The target is cytidine deaminase from Halosegnis: MDPETLLDRARDTLDDAYVPYSEYPVGAALETADGSVFVGCNIENANYSNALHAEEVAVAEAIKQGHTEFAQLAVVSARGDGVTPCGMCRQTLAEFAAESLPVYCGEGEAYAEYTLGELLPNSINRGMLE

The starting binder is a nanobody, numbered sequentially along its chain: EVQLVESGGGLVQAGDSLRLSCTASGRSISSYPMAWFRQAPGKEREFVSVISPSGKYTDYADSVRGRFSISADSAKNTVYLQMNSLKPEDTAVYYCAVIPPYGDGGFDDPAEVEHWGQGTQVTVSS

Predicted complex (target, then binder):
Amino acid sequence: MDPETLLDRARDTLDDAYVPYSEYPVGAALETADGSVFVGCNIENANYSNALHAEEVAVAEAIKQGHTEFAQLAVVSARGDGVTPCGMCRQTLAEFAAESLPVYCGEGEAYAEYTLGELLPNSINRGMLE
Amino acid sequence: EVQLVESGGGLVQAGDSLRLSCTASGRSISSYPMAWFRQAPGKEREFVSVISPSGKYTDYADSVRGRFSISADSAKNTVYLQMNSLKPEDTAVYYCAVIPPYGDGGFDDPAEVEHWGQGTQVTVSS
Repeated sequence: MDPETLLDRARDTLDDAYVPYSEYPVGAALETADGSVFVGCNIENANYSNALHAEEVAVAEAIKQGHTEFAQLAVVSARGDGVTPCGMCRQTLAEFAAESLPVYCGEGEAYAEYTLGELLPNSINRGMLE
Repeated sequence: EVQLVESGGGLVQAGDSLRLSCTASGRSISSYPMAWFRQAPGKEREFVSVISPSGKYTDYADSVRGRFSISADSAKNTVYLQMNSLKPEDTAVYYCAVIPPYGDGGFDDPAEVEHWGQGTQVTVSS
């Protein structure tokens, strides 16, 4: 799937976000190796540390459906400001995906492209635990 | 560069009121959650209050709920903390903070604070 189509899937979830505290909707779309797409939006809690991030919601749905091999990720905020995955979300992605995983971060009508490795210079992965 | 400048601290008597101000530059307070923290001598910084970017939601530490009120004036890019019925245990340096909207921790976690102000001293004598 091309990056702009995947970003559109992420944008479609923004209106579903529950963000009364930050007022910062984020959407994510995760494509798995077989071409399936799983989406997520952030779900905040009064205790912000319990908030569920959009990327983790998308990962959780993919794993629950039996998909453990990821092809690419798109993430976007309602502000179109180039939001990147948080450190916890980057670490969650690293459990299932190589450092080469493409990550597209929506910025206006365009996007910035990263690899997971570029976003996680100090990540812990399964190779580091062996 | 983001700067936060607190003002309005001072020495007051128990039962008095005081209003703190935090003026931001380099960033709009209407785009980020803003918070107050405080640090008493020999203690860690603790959460006091938070306000959402629109001002629609506020929250408070239990120790100040009902006595303190947070507000914002986006035209002045300034956040306020109205402190009523002050107690000696409110004595601390008060810090204004910018909270990242998509960080790893809660708004009550000082490790999540993106930018700190310099602080303003509040001293409440009995």

All structures and outcomes here are model predictions; none comes from an experiment.

We begin with P53D/S54R/G106N. In the binder's CDR2, P53 rests against target S22 and E23, and S54 hydrogen-bonds to E23 through both backbone and side chain. G106, in CDR3, only grazes target Y48 and S49. Together the edits are predicted to diminish binding sharply, so the starting design remains the current lead. The model cannot place this variant reliably. An aspartate beside the acidic E23 could be unwelcome, but we cannot separate the edits.

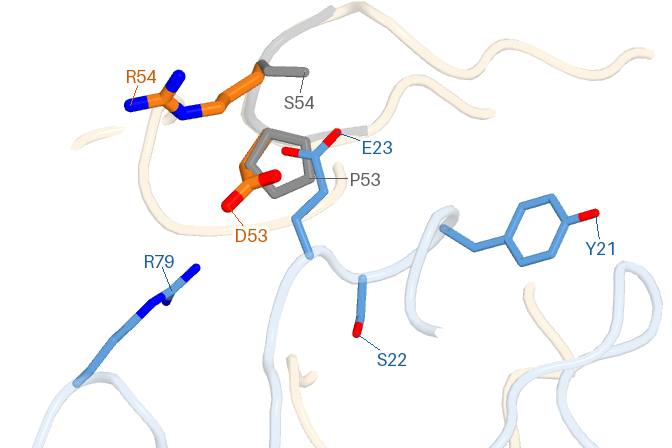
P53D and S54R, with the variant laid onto the earlier pose near target S22, E23 and R79; old side chains are gray, new ones orange and target residues blue. These views use one predicted model apiece and draw its polar contacts as dashes; a bond that most other predictions lack is treated as absent in the text.

Now consider Y102F. This CDR3 tyrosine nestles among target Y24, V26, N42, H53, E55 and V83, and hydrogen-bonds to E55 and the backbone of A54. Predicted binding is greatly diminished, and no dependable pose emerges. Phenylalanine keeps the ring and lacks only the hydroxyl, which suggests that those hydrogen bonds anchor the residue.

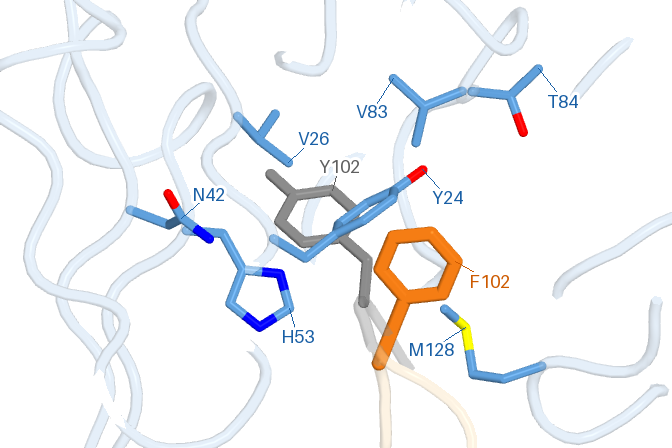
Y102F among target Y24, V26, N42, H53 and V83.

P53N changes just the proline lying against target S22 and E23. This edit is predicted to diminish binding steeply, again leaving the pose uncertain. Asparagine is neutral, so charge is not the explanation. More likely the proline's rigid ring shapes CDR2 to fit this target loop.

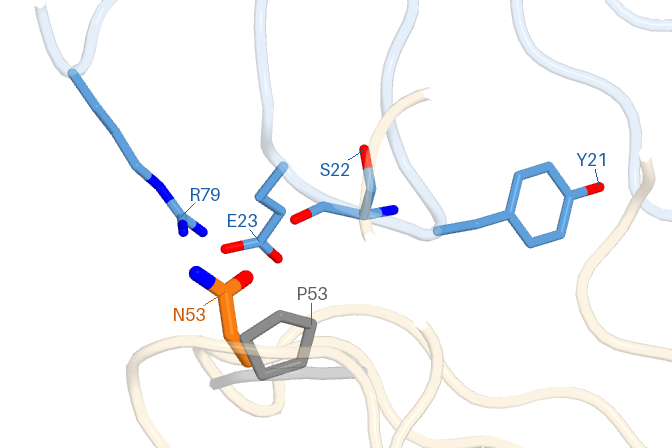
P53N beside target Y21, S22, E23 and R79.

Next door, S52Y replaces a serine that hydrogen-bonds to target E23. The model predicts diminished binding. The tyrosine reaches target Y21, S22 and Y48, and binder S54 finds the backbone of target P20. But the serine's bond is gone, along with the contacts of binder P53 and the backbone bond from S54 to E23. The large ring probably pushes CDR2 out of place.

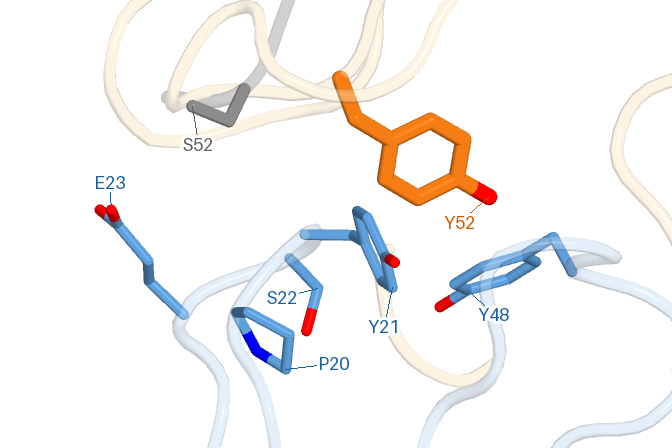
S52Y with target P20, Y21, S22, E23 and Y48.

What about S52T, at that same serine bonded to target E23? It too is predicted to diminish binding. Threonine touches target Y21 but makes no bond to E23, despite having a hydroxyl. Perhaps its branched shape keeps the polar group from lining up with a partner.

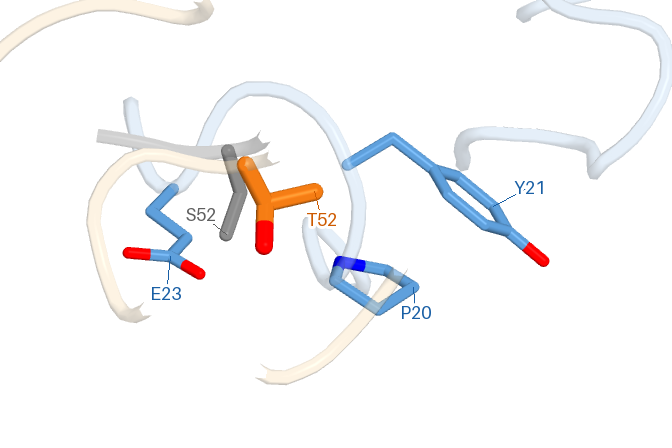
S52T near target P20, Y21 and E23.

In CDR3, P101E exchanges a proline that leans on target Y24. Binding is expected to be severely diminished, and the model settles on no trustworthy pose. Glutamate puts a charge against an aromatic surface and frees the backbone just before binder Y102; either might unsettle the loop.

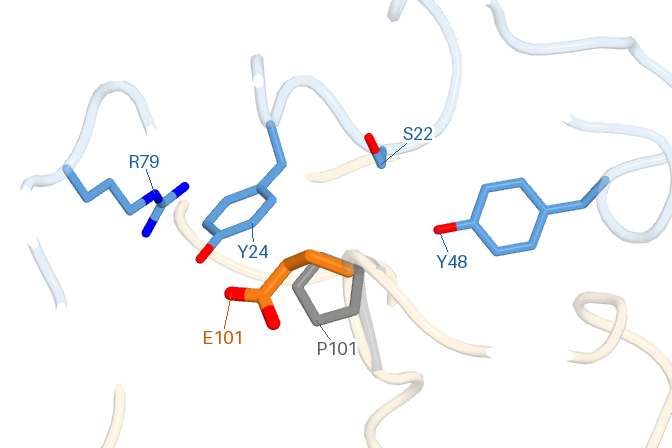
P101E near target S22, Y24, Y48 and R79.

Y102H returns to the tyrosine bonded to target A54 and E55. The prediction is for heavily diminished binding, with no reliable placement. Histidine is aromatic and can hydrogen-bond, but it is shorter, and probably cannot span the distance to those partners.

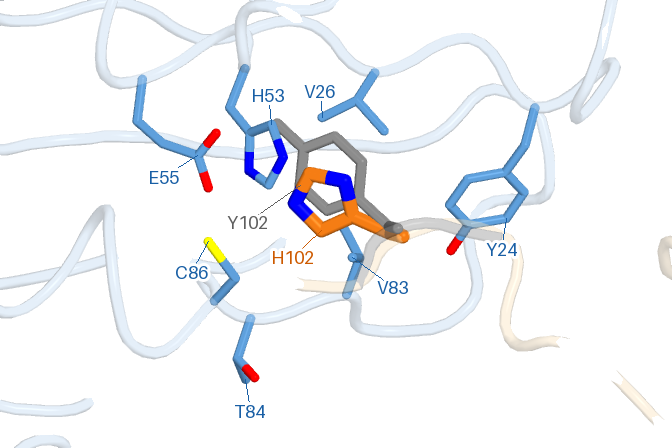
Y102H among target Y24, V26, H53, E55 and V83.

Y102L puts leucine in the same pocket, where the tyrosine ring meets target Y24, V26 and V83. This variant is also predicted to diminish binding drastically, and its pose is unresolved. Leucine offers a greasy surface without a polar tip, and that alone appears insufficient.

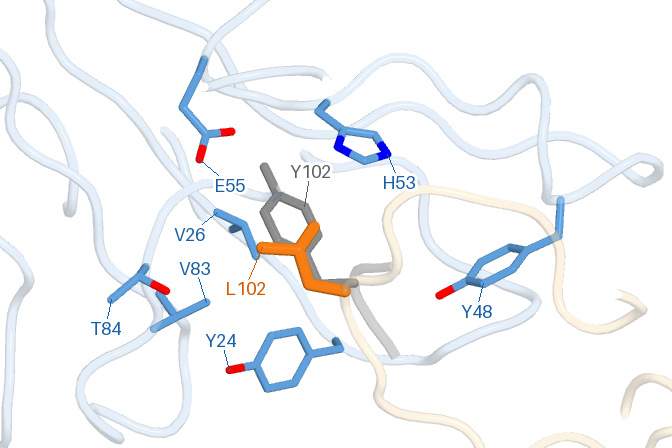
Y102L among target Y24, V26, H53, E55 and V83.

P100I alters a CDR3 proline that has no consistent contact with the target. It is predicted to boost binding, and this variant becomes the current lead. The isoleucine makes no steady contact either. Instead, Y32 in the binder's CDR1 now lies against target Y24 and R79 and hydrogen-bonds to D81. Meanwhile, binder P53 leaves target S22, and binder G103 loses its backbone bond to target H53. The benefit seems indirect, perhaps a resettling of CDR3 that lets CDR1 engage.

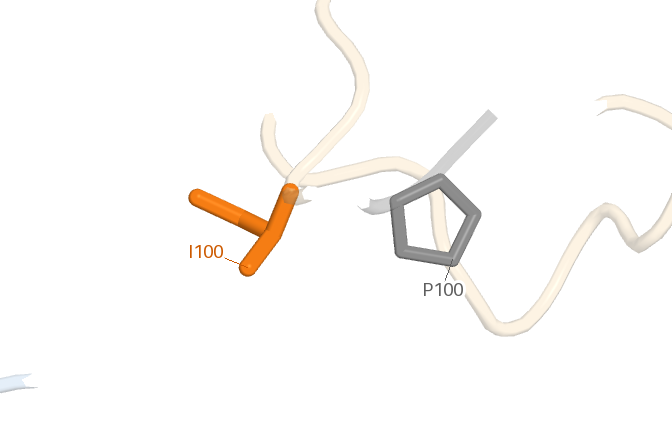
P100I, with no target residue near enough to be drawn.

On that background comes S31Q, at a CDR1 serine whose backbone hydrogen-bonds to target R79. Predicted binding is essentially unchanged, and the current lead stays. Glutamine keeps the same bond, as we might expect when the main chain does the work.

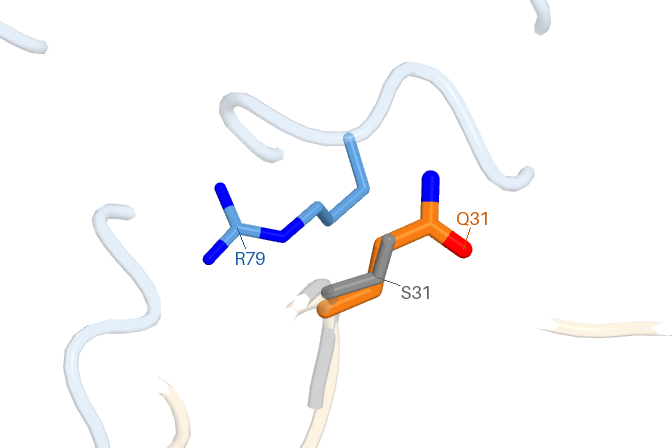
S31Q beside target R79.

Now take S31Q/S52N/D104G. Binder S31 has its backbone bond to target R79, and S52 touches and hydrogen-bonds to target E23. D104, in CDR3, sits against target C86 and G87 and bonds to the backbone of G87 and M88. The combination is predicted to boost binding, and all three edits join P100I in the current lead.

Q31 retains the bond to R79. N52 still touches E23 but hydrogen-bonds to the backbone of target P20 and Y21, a natural role for an amide. G104 gives up the aspartate's bonds and only brushes the target, while binder P101 gains contact with target Y48. Since S31Q alone made no difference, the gain probably comes from S52N, D104G or both.

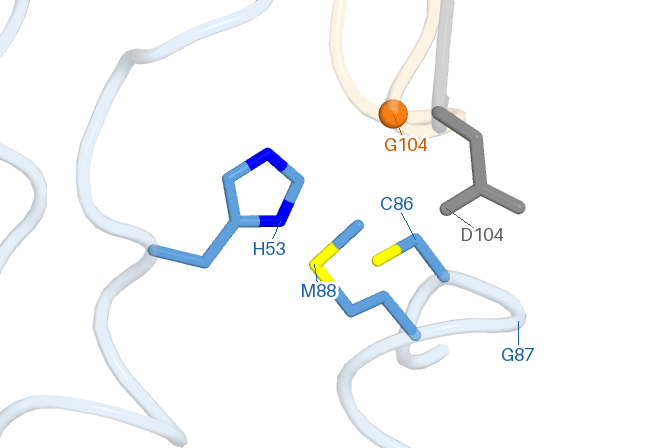
D104G near target H53, C86, G87 and M88.

P53D/S54D/G105D introduces three aspartates. Binder P53 touches target E23, S54 hydrogen-bonds to it, and G105 skims target Y48 and S49. The model predicts strongly diminished binding and cannot position the variant with confidence. Repulsion from E23 is plausible, though losing the proline might be enough by itself.

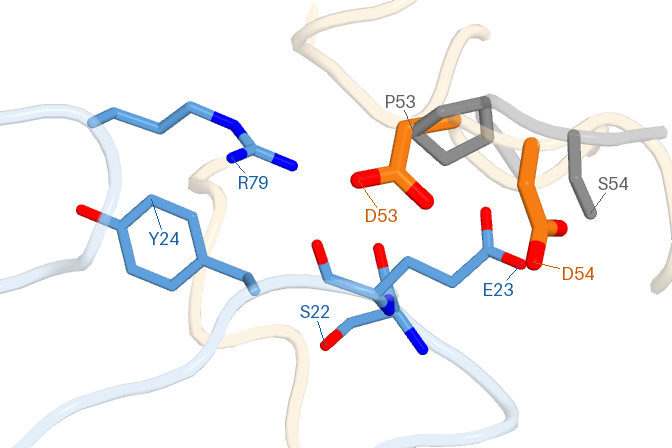
P53D and S54D, with the variant laid onto the earlier pose near target S22, E23, Y24 and R79.

Farther along CDR2, Y57D replaces a tyrosine resting against target Y21. This is predicted to diminish binding by a wide margin. Aspartate still touches Y21, but binder N52 loses its bond to that residue's backbone. A small charged group is probably a poor substitute for a ring that covers Y21 and may steady the neighboring bonds.

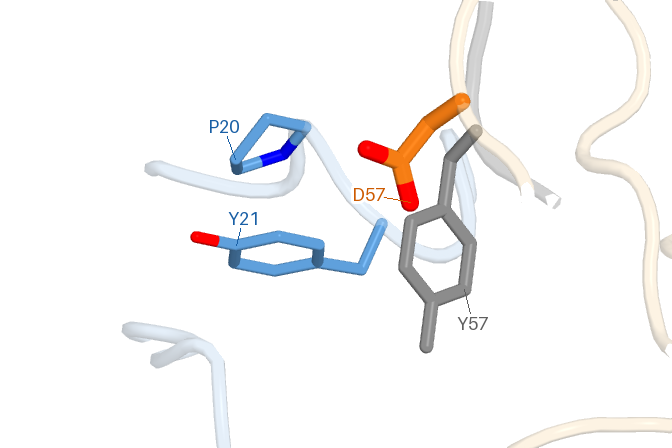
Y57D beside target P20 and Y21.

P53K places a lysine where the proline meets target E23. Computed binding is greatly diminished. The new residue's backbone hydrogen-bonds to E23, but its positive charge lies close to target R79. That repulsion may add to the cost, yet every variant replacing this proline has fared badly, whatever the charge. Loss of the ring is the likelier common cause.

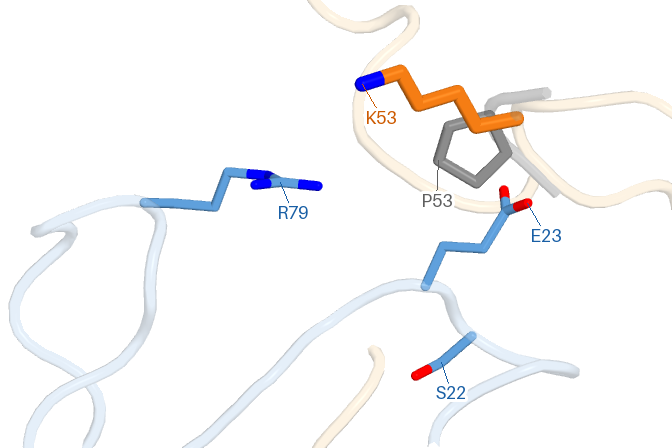
P53K near target S22, E23 and R79.

With Y102N, we revisit the tyrosine that fills the pocket and bonds to target A54 and E55. The edit is predicted to diminish binding. Asparagine keeps only the contact with target V83, and is presumably too short to fill the space or reach those partners. The drop is milder than for earlier edits here, but the current lead has changed, so the sizes are not directly comparable.

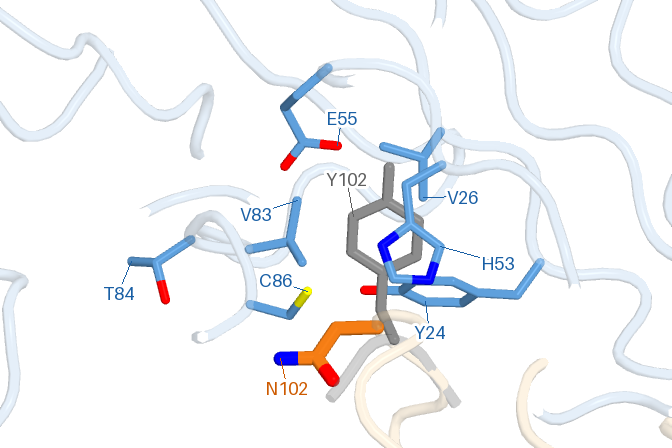
Y102N among target Y24, V26, H53, E55 and V83.

F107M swaps a CDR3 phenylalanine that lies against target Y21, S22 and Y48. A boost in binding is predicted, and the current lead takes on this edit. Methionine keeps the same neighbors, while the contacts around Y48 rearrange. Binder Y57 now touches and hydrogen-bonds to it, binder D59 bonds to it too, and binder P101 lets go. The flexible side chain may preserve the hydrophobic contact while giving Y48 room to meet CDR2.

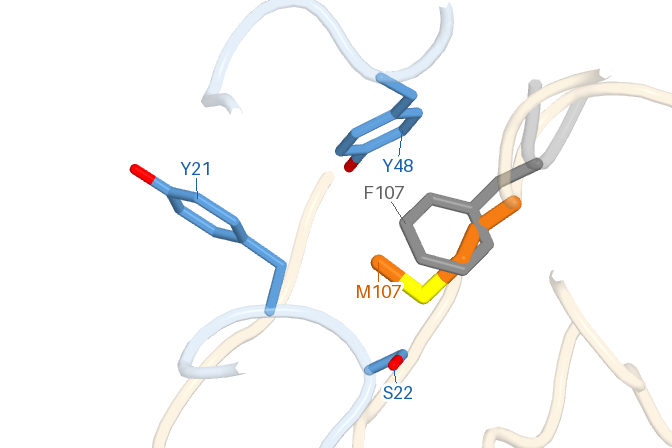
F107M against target Y21, S22 and Y48.

Y102E puts a carboxylate in place of the tyrosine held between target Y24, V26, H53 and V83 and bonded to A54 and E55. Here the model expects diminished binding. Glutamate makes only glancing contact with target H53, T84, P85 and C86. It lacks the ring, cannot donate hydrogen bonds when charged, and is probably repelled by E55.

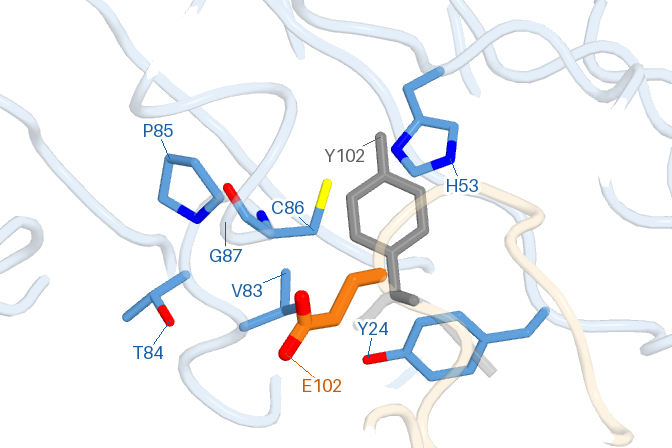
Y102E near target Y24, H53, T84, P85 and C86.

N52F/Y57L/M107I edits three binder residues around target Y21. N52 bonds to the backbone of target P20 and Y21, Y57 touches Y21 and hydrogen-bonds to target Y48, and M107 lies against Y21, S22 and Y48. The set is predicted to diminish binding dramatically, and the current lead stands.

The pose shifts: F52 meets target Y21 and Y48, L57 meets Y21 and A46, and I107 keeps only Y48. Binder S54 gains bonds to the backbone of target P20 and Y21, and binder P53 regains target S22. However, binder Q31 and Y32 no longer press against target R79, and Y32 leaves target Y24. Trading hydrogen-bonding side chains for purely hydrophobic ones probably mispositions the nanobody, though no single edit can be blamed.

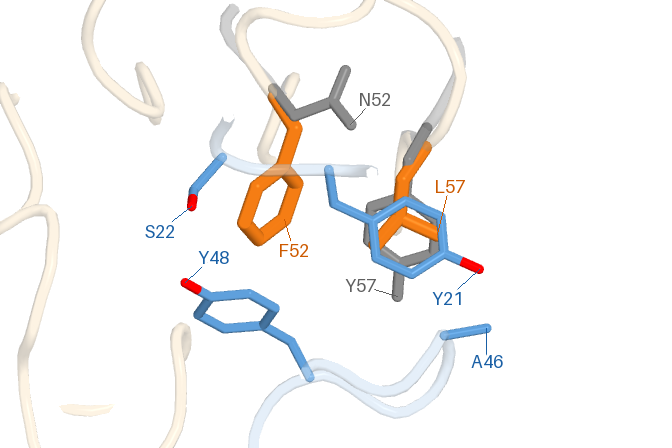
N52F and Y57L, with the old binder laid onto the new pose near target Y21, S22, A46 and Y48.

The best design overall carries S31Q/S52N/P100I/D104G/F107M, is predicted to boost binding greatly over the start, and has a confidently modelled interface: EVQLVESGGGLVQAGDSLRLSCTASGRSISQYPMAWFRQAPGKEREFVSVINPSGKYTDYADSVRGRFSISADSAKNTVYLQMNSLKPEDTAVYYCAVIIPYGGGGMDDPAEVEHWGQGTQVTVSS

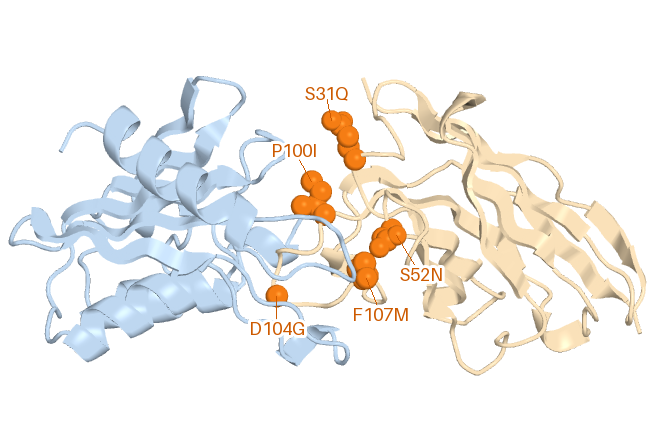
The whole final complex, with the target pale blue, the binder pale orange and side chains that differ from the start as orange spheres.

So what does this target want? Above all, the predictions favor tyrosine at binder position 102, with its ring among target Y24, V26, H53 and V83 and its hydroxyl within reach of A54 and E55. No replacement tried, whether aromatic, aliphatic, polar or acidic, matches it.

Along the target loop from P20 to Y24, they favor binder prolines at 53 and 101 and a compact, unbranched hydrogen-bonding residue at 52: serine or, as part of a combined edit, asparagine. Binder S54 supplies the bonds to target E23. Around target Y21 and Y48, they favor tyrosine at binder position 57 and flexible, hydrophobic methionine at 107, with binder D59 adding a hydrogen bond. Isoleucine at 100 appears to help binder Y32 reach target Y24, R79 and D81. Position 31 accepts serine or glutamine, and the aspartate at 104 seems dispensable, at least alongside N52.

The predictions argue against bulky rings or branching at binder position 52, acidic residues at 57, 101 or 102, and giving up the proline at 53.